# A nanobody against Mesorhizobium Msr8512

Target, the Msr8512 protein: MTDSMLPILRQLHDADGDRARADILLRMPDAVVMTFHPVIDAACHRAGFEAGANFLAVRVSLSLAVRDGKGQPPAELAIVAEQFRIGMAEFSAGAS

Starting nanobody, numbered sequentially along the chain: QVQLVESGGGLVQAGGSLRLSCAASGRTSSILQLGWFRQAPGKEREFVAAIIWSFGRAYYADSVKGRFTISRDNAKNTVYLQMNSLKPEDTAVYYCAAIRAYSYNGERLIIYYWGQGTQVTVSS

Structure prediction before any mutation:
Amino acid sequence: MTDSMLPILRQLHDADGDRARADILLRMPDAVVMTFHPVIDAACHRAGFEAGANFLAVRVSLSLAVRDGKGQPPAELAIVAEQFRIGMAEFSAGAS
Amino acid sequence: QVQLVESGGGLVQAGGSLRLSCAASGRTSSILQLGWFRQAPGKEREFVAAIIWSFGRAYYADSVKGRFTISRDNAKNTVYLQMNSLKPEDTAVYYCAAIRAYSYNGERLIIYYWGQGTQVTVSS
Repeated sequence: MTDSMLPILRQLHDADGDRARADILLRMPDAVVMTFHPVIDAACHRAGFEAGANFLAVRVSLSLAVRDGKGQPPAELAIVAEQFRIGMAEFSAGAS
Repeated sequence: QVQLVESGGGLVQAGGSLRLSCAASGRTSSILQLGWFRQAPGKEREFVAAIIWSFGRAYYADSVKGRFTISRDNAKNTVYLQMNSLKPEDTAVYYCAAIRAYSYNGERLIIYYWGQGTQVTVSS
């Protein structure tokens, strides 16, 4: 097992301020989120970044949701995820 | 556990207004969204409006934009739905809904909680 940490996880750990954390979380690929969500969650909680932890919970829930017969996620969850993403993007850009 | 208590429903004429309230109690610190859904007889439950708690970001179904306004009182864990320019098509049972984060088998997930519903009837 390697000791190296993925650069984006290192960036999250070392981020200065919640706007930077939000930007990094927005950029994380889904595969990284699903593989490392306990590490990402811990980083959000250590920083007191509750919005980041909630964003993570929404992304994980969307990824795990059983798709319908057309391969679509539950519509209500997809809407929540999109609106949370927009809120995170506005926050990271300083527009909130 | 989260309990949701709706109030403010009733009978109103088309073009009129109503204001719904939903008070959340219990484990409210983990609520990440609070909002409203509605269900008319013989139809599926549909989204109306919600506030994402972390940002105070409100969003709406297209059918109610410009007529309905959702707002919150953080001190009381309460959301309000101001419904203006009501139409007969708005007739439904309105349900308050909360999204809460929780942990299951080491995963951080979300779950929905639902109120009992309050009837809104808009007569033409």

All structures and binding outcomes here were estimated by computation, and none has been measured.

## CDR1, CDR2 and the target surface around Q83

Round 1 changed the binder by S54->G + G106->Y. S54 in CDR2 lay against target A51 and hydrogen-bonded to target N54, while G106 in CDR3 only grazed target H37 and P38. If tested, the variant was expected to fall behind the parent sequence, and it was dropped. G54 made no lasting contact and Y106 still only grazed the target, so losing the serine's contacts was a plausible cost.

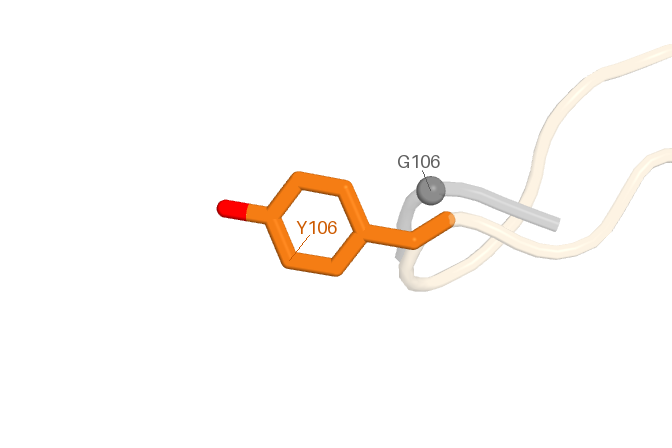
G106->Y, with no target residue near enough to draw; close-ups show old side chains in gray, new ones in orange and target residues in blue. These views use one predicted model apiece and draw its polar contacts as dashes; the text goes by what most predictions agree on, which may be fewer bonds.

Round 2 made the CDR1 change Q33->W, where the glutamine had merely brushed target V80. This produced tighter predicted binding and became the parent sequence. W33 packed against target V80 and F84 and hydrogen-bonded to target Q83. Binder F47 also settled against target I79 and Q83, while binder R57 lost its hydrogen bond to Q83. The indole probably suited the site by offering a broad nonpolar face together with a hydrogen-bond donor.

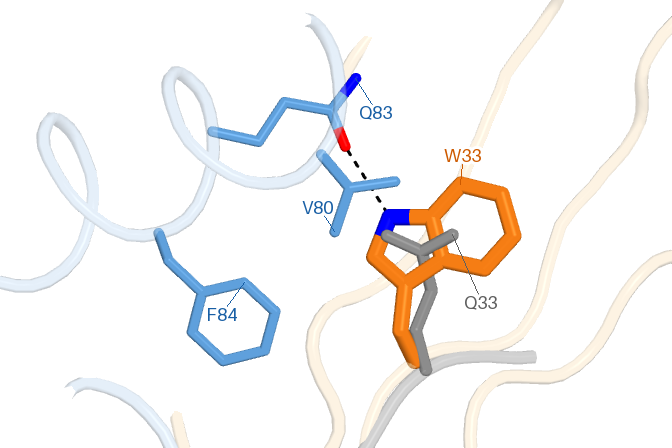
Q33->W with target V80, Q83 and F84.

Round 3 combined W33->Y + S54->G + R57->I. W33 held the contacts just described, S54 touched target A51, and R57 in CDR2 formed a salt bridge with target E90. Predicted affinity came out behind the parent sequence, which stayed. Y33 retained the tryptophan's partners and hydrogen bond, but G54 lost contact and I57 hardly reached E90. The CDR2 losses seemed the likelier explanation, though no change was isolated.

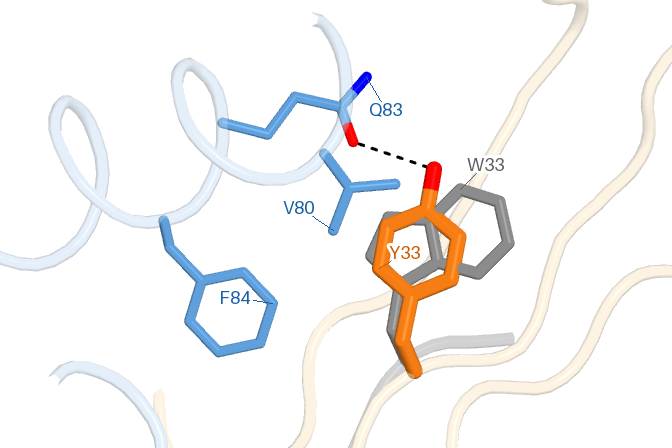
W33->Y with target V80, Q83 and F84.

## CDR3 contacts and inner loop positions

Round 4 tried Y112->H in CDR3, where the tyrosine rested on target L77 and hydrogen-bonded to its backbone. The change seemed not to matter for predicted binding and was not kept. H112 preserved the packing without the hydrogen bond, suggesting that this bond contributed little.

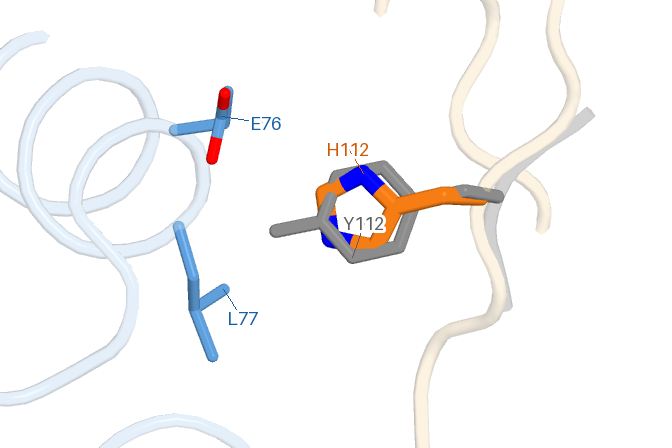
Y112->H with target E76 and L77.

Round 5 paired W53->I + I110->V. W53 in CDR2 had no persistent target contact, whereas I110 in CDR3 lay against target A57, V58 and S61, with a backbone hydrogen bond to S61. Predicted binding strength grew, and both changes entered the parent sequence. I53 also stayed off the target, and V110 kept the hydrogen bond and the packing on A57 and V58. No new contact explained the gain, and neither change could be credited alone.

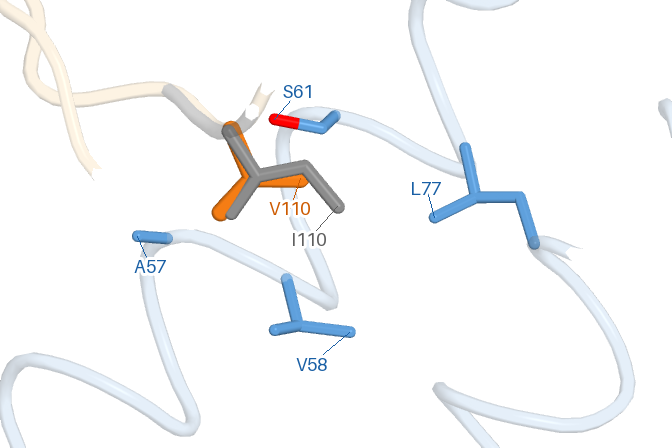
I110->V with target A57, V58, S61 and L77.

Round 6 made L34->M in CDR1, at a position with no regular target contact. If tested, it was expected to come out level with the parent sequence, which was retained. M34 did not engage the target either, as might be expected of a conservative swap outside the interface.

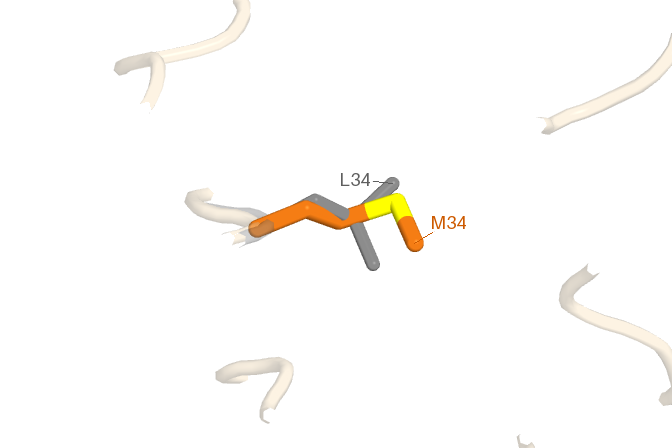
L34->M, with no target residue near enough to draw.

Round 7 tried E107->I in CDR3, where the glutamate leaned on target H37. It produced equivalent predicted binding and was not adopted. I107 leaned on the same histidine, so the contact apparently did not need a negative charge.

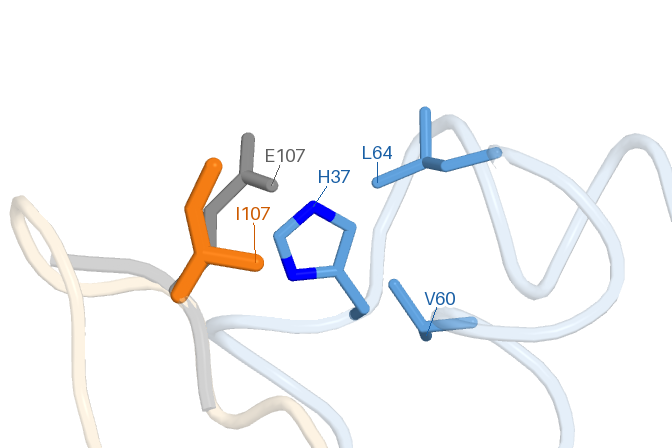
E107->I with target H37, V60 and L64.

Round 8 made the neighboring change L109->Y; the leucine by then sat against target V60. Predicted affinity came out even with the parent sequence, so leucine stayed. Y109 reached target L64 as well as V60, and binder E107 picked up target P38. There was evidently room for a ring, but the added contact brought no clear benefit.

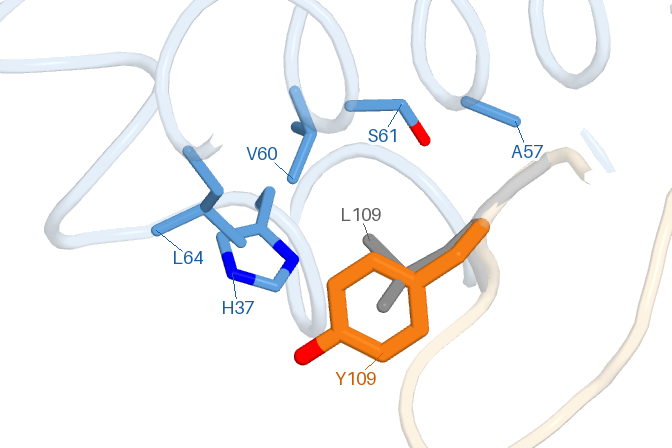
L109->Y with target H37, A57, V60, S61 and L64.

## The target surface from A51 to F91

Round 9 tried binder S54->F, replacing the serine that touched target A51. The change seemed to hurt predicted binding and was discarded. F54 reached target A51 and F91, but binder F55 lost A51 and shifted onto target F84, which binder W33 no longer touched. The ring probably crowded its neighbors. Together with the glycine variants, this suggested a site suited to a small side chain.

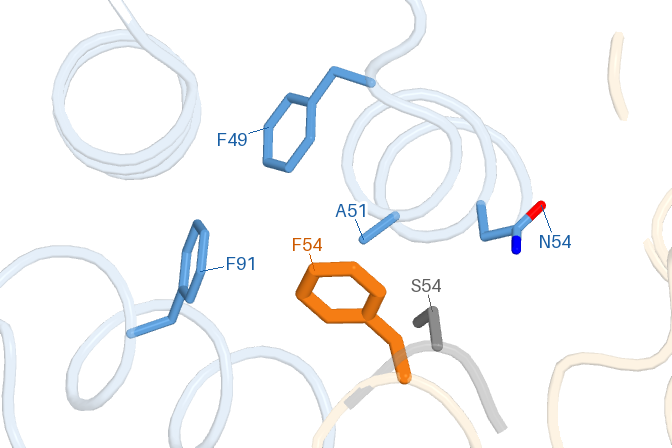
S54->F with target F49, A51, N54 and F91.

Round 10 combined L32->Y + L109->M. L32 in CDR1 lay against target N54 and F84, and L109 against target V60. Predicted binding strength shrank sharply, and the parent sequence stood. Y32 added target V58, but binder W33 again lost F84, and M109 had no stable contact. The tyrosine may have displaced the tryptophan, although the methionine could have shared the blame.

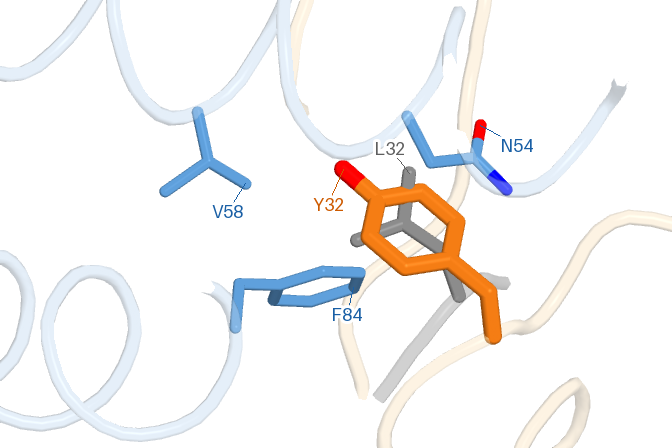
L32->Y with target N54, V58 and F84.

Round 11 made Y59->R in CDR2. The tyrosine packed against target Q83 and I86 and hydrogen-bonded to the backbone of target G87. If tested, the variant was expected to match the parent sequence, and it was not carried forward. R59 kept Q83 and traded the other contacts for a salt bridge to target E90, perhaps a roughly equal exchange.

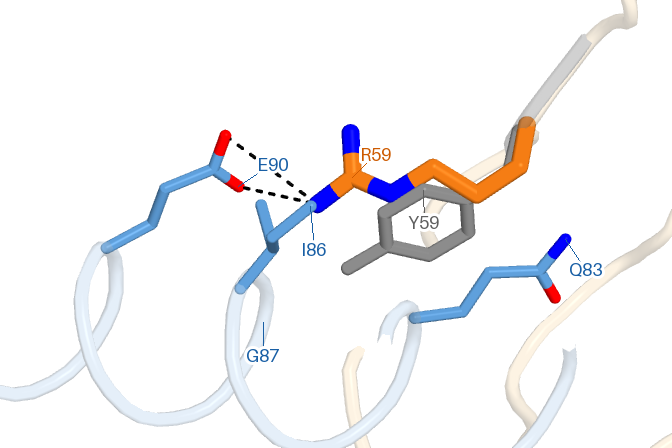
Y59->R with target Q83, I86, G87 and E90.

Round 12 changed adjacent CDR1 residues, L32->M + W33->L. L32 touched target N54 and F84, while W33 covered target V80 and F84 and bonded to target Q83. The pair produced much looser predicted binding and was rejected. M32 kept the leucine's partners, but L33 retained only V80. Losing the indole's reach and donor was the likely cause, though M32 was never tried alone.

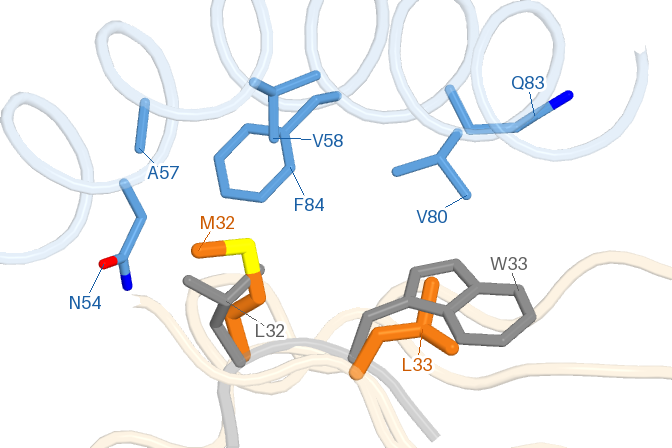
L32->M + W33->L with target N54, A57, V58, V80, Q83 and F84.

## Contacts across the binder's loops

Round 13 combined L32->I + Y59->F + E107->V. L32 touched target N54 and F84, Y59 lay on target Q83 and I86 with its bond to the G87 backbone, and E107 met target H37. Predicted affinity came out ahead, making this the parent sequence. Each new side chain kept the same packing partners, although F59 could not form the hydrogen bond. Binder R57 gained packing on target E90, and binder R108 on target A57. A subtly better fit was possible, but the contacts singled out no one change.

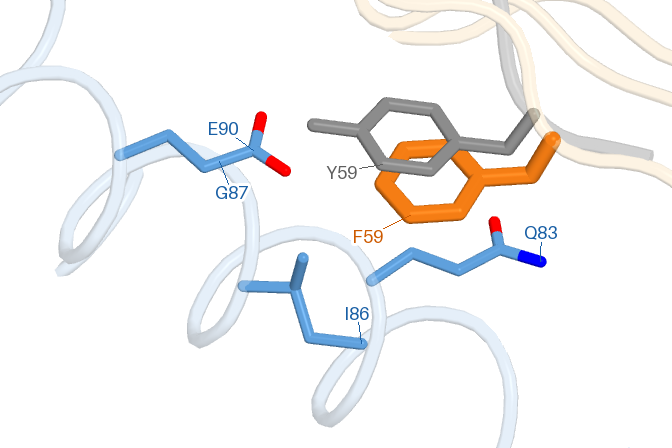
Y59->F with target Q83, I86, G87 and E90.

Round 14 tried F55->S + F59->Y + R108->V. F55 in CDR2 nestled among target A51, G87, M88 and F91; F59 lay on target Q83 and I86; and R108 in CDR3 rested on target A53 and A57. The combination seemed to hurt predicted binding and was dropped. Y59 hydrogen-bonded to the target backbone at Q83 and G87, and V108 touched target D41, L56 and A57. S55, however, lost contact, and binder I52, S54 and R57 each lost some packing. Emptying the hydrophobic site around F55 was the most plausible cost.

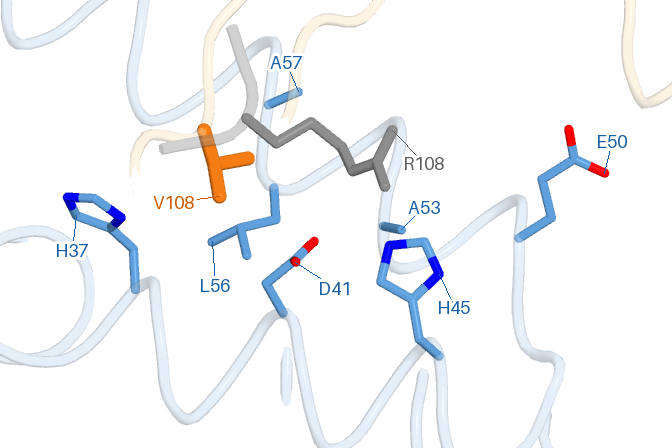
R108->V with target H37, D41, H45, E50, A53, L56 and A57.

Round 15 restored starting residues with W33->Q + F59->Y. W33 had covered target V80 and F84 and bonded to Q83, while F59 lay on target Q83 and I86. Predicted binding strength shrank, so the parent sequence remained. Q33 kept a hydrogen bond to Q83 but lost the packing, Y59 regained its bonds to the target backbone, and binder Y112 lost target L77. Read alongside round 2, this suggested that the tryptophan's nonpolar surface mattered more than its hydrogen bond.

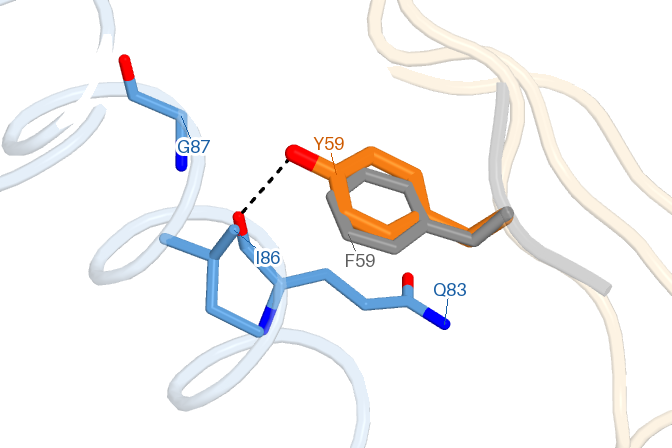
F59->Y with target Q83, I86 and G87.

Round 16 paired F59->H + Y112->I. F59 packed against target Q83 and I86, and Y112 against target E76 and L77, with a hydrogen bond to the L77 backbone. If tested, the pair was expected to come out level with the parent sequence, and it was not kept. H59 preserved the packing and bonded to the Q83 backbone, while I112 only skimmed its partners. Both positions appeared tolerant, though opposing effects could have cancelled.

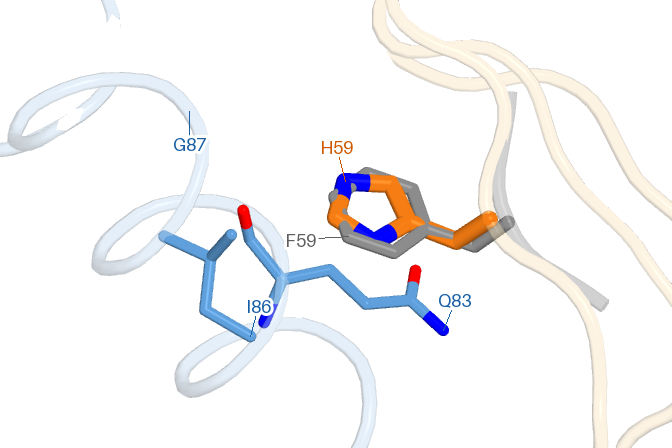
F59->H with target Q83, I86 and G87.

## What the target wants from a binder

The best design came from round 13 and carried L32->I + Q33->W + W53->I + Y59->F + E107->V + I110->V. It was predicted to bind far better than the start, with a confidently modelled interface.

Its sequence was: QVQLVESGGGLVQAGGSLRLSCAASGRTSSIIWLGWFRQAPGKEREFVAAIIISFGRAFYADSVKGRFTISRDNAKNTVYLQMNSLKPEDTAVYYCAAIRAYSYNGVRLVIYYWGQGTQVTVSS

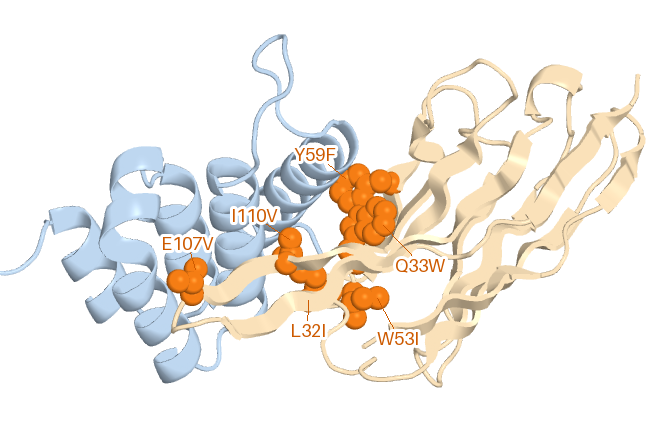
The final complex, with the target in pale blue, the binder in pale orange and side chains that differ from the start as orange spheres.

The predictions favored nonpolar packing across the target's helices. The clearest preference was for tryptophan at binder position 33, covering target V80 and F84 while bonding to Q83. Beside it they favored leucine or isoleucine at 32. In CDR2, the evidence supported a small serine at 54 and, less directly, phenylalanine at 55 against target M88 and F91 and arginine at 57 opposite target E90. In CDR3, the best design placed a compact valine at 110 against target A57 and V58, with a backbone hydrogen bond to S61. Binder framework residues F37, F47 and W114 added packing around target E76, I79 and Q83, but were never varied.

Binder positions 34, 59, 107, 109 and 112 tolerated at least some substitution, and extra contacts or hydrogen bonds there did not reliably improve predicted binding. The predictions argued against small replacements at 33 or 55, glycine at 54, and bulky rings at 32 or 54 that might push W33 off target F84, although several of these warnings rested on changes made together.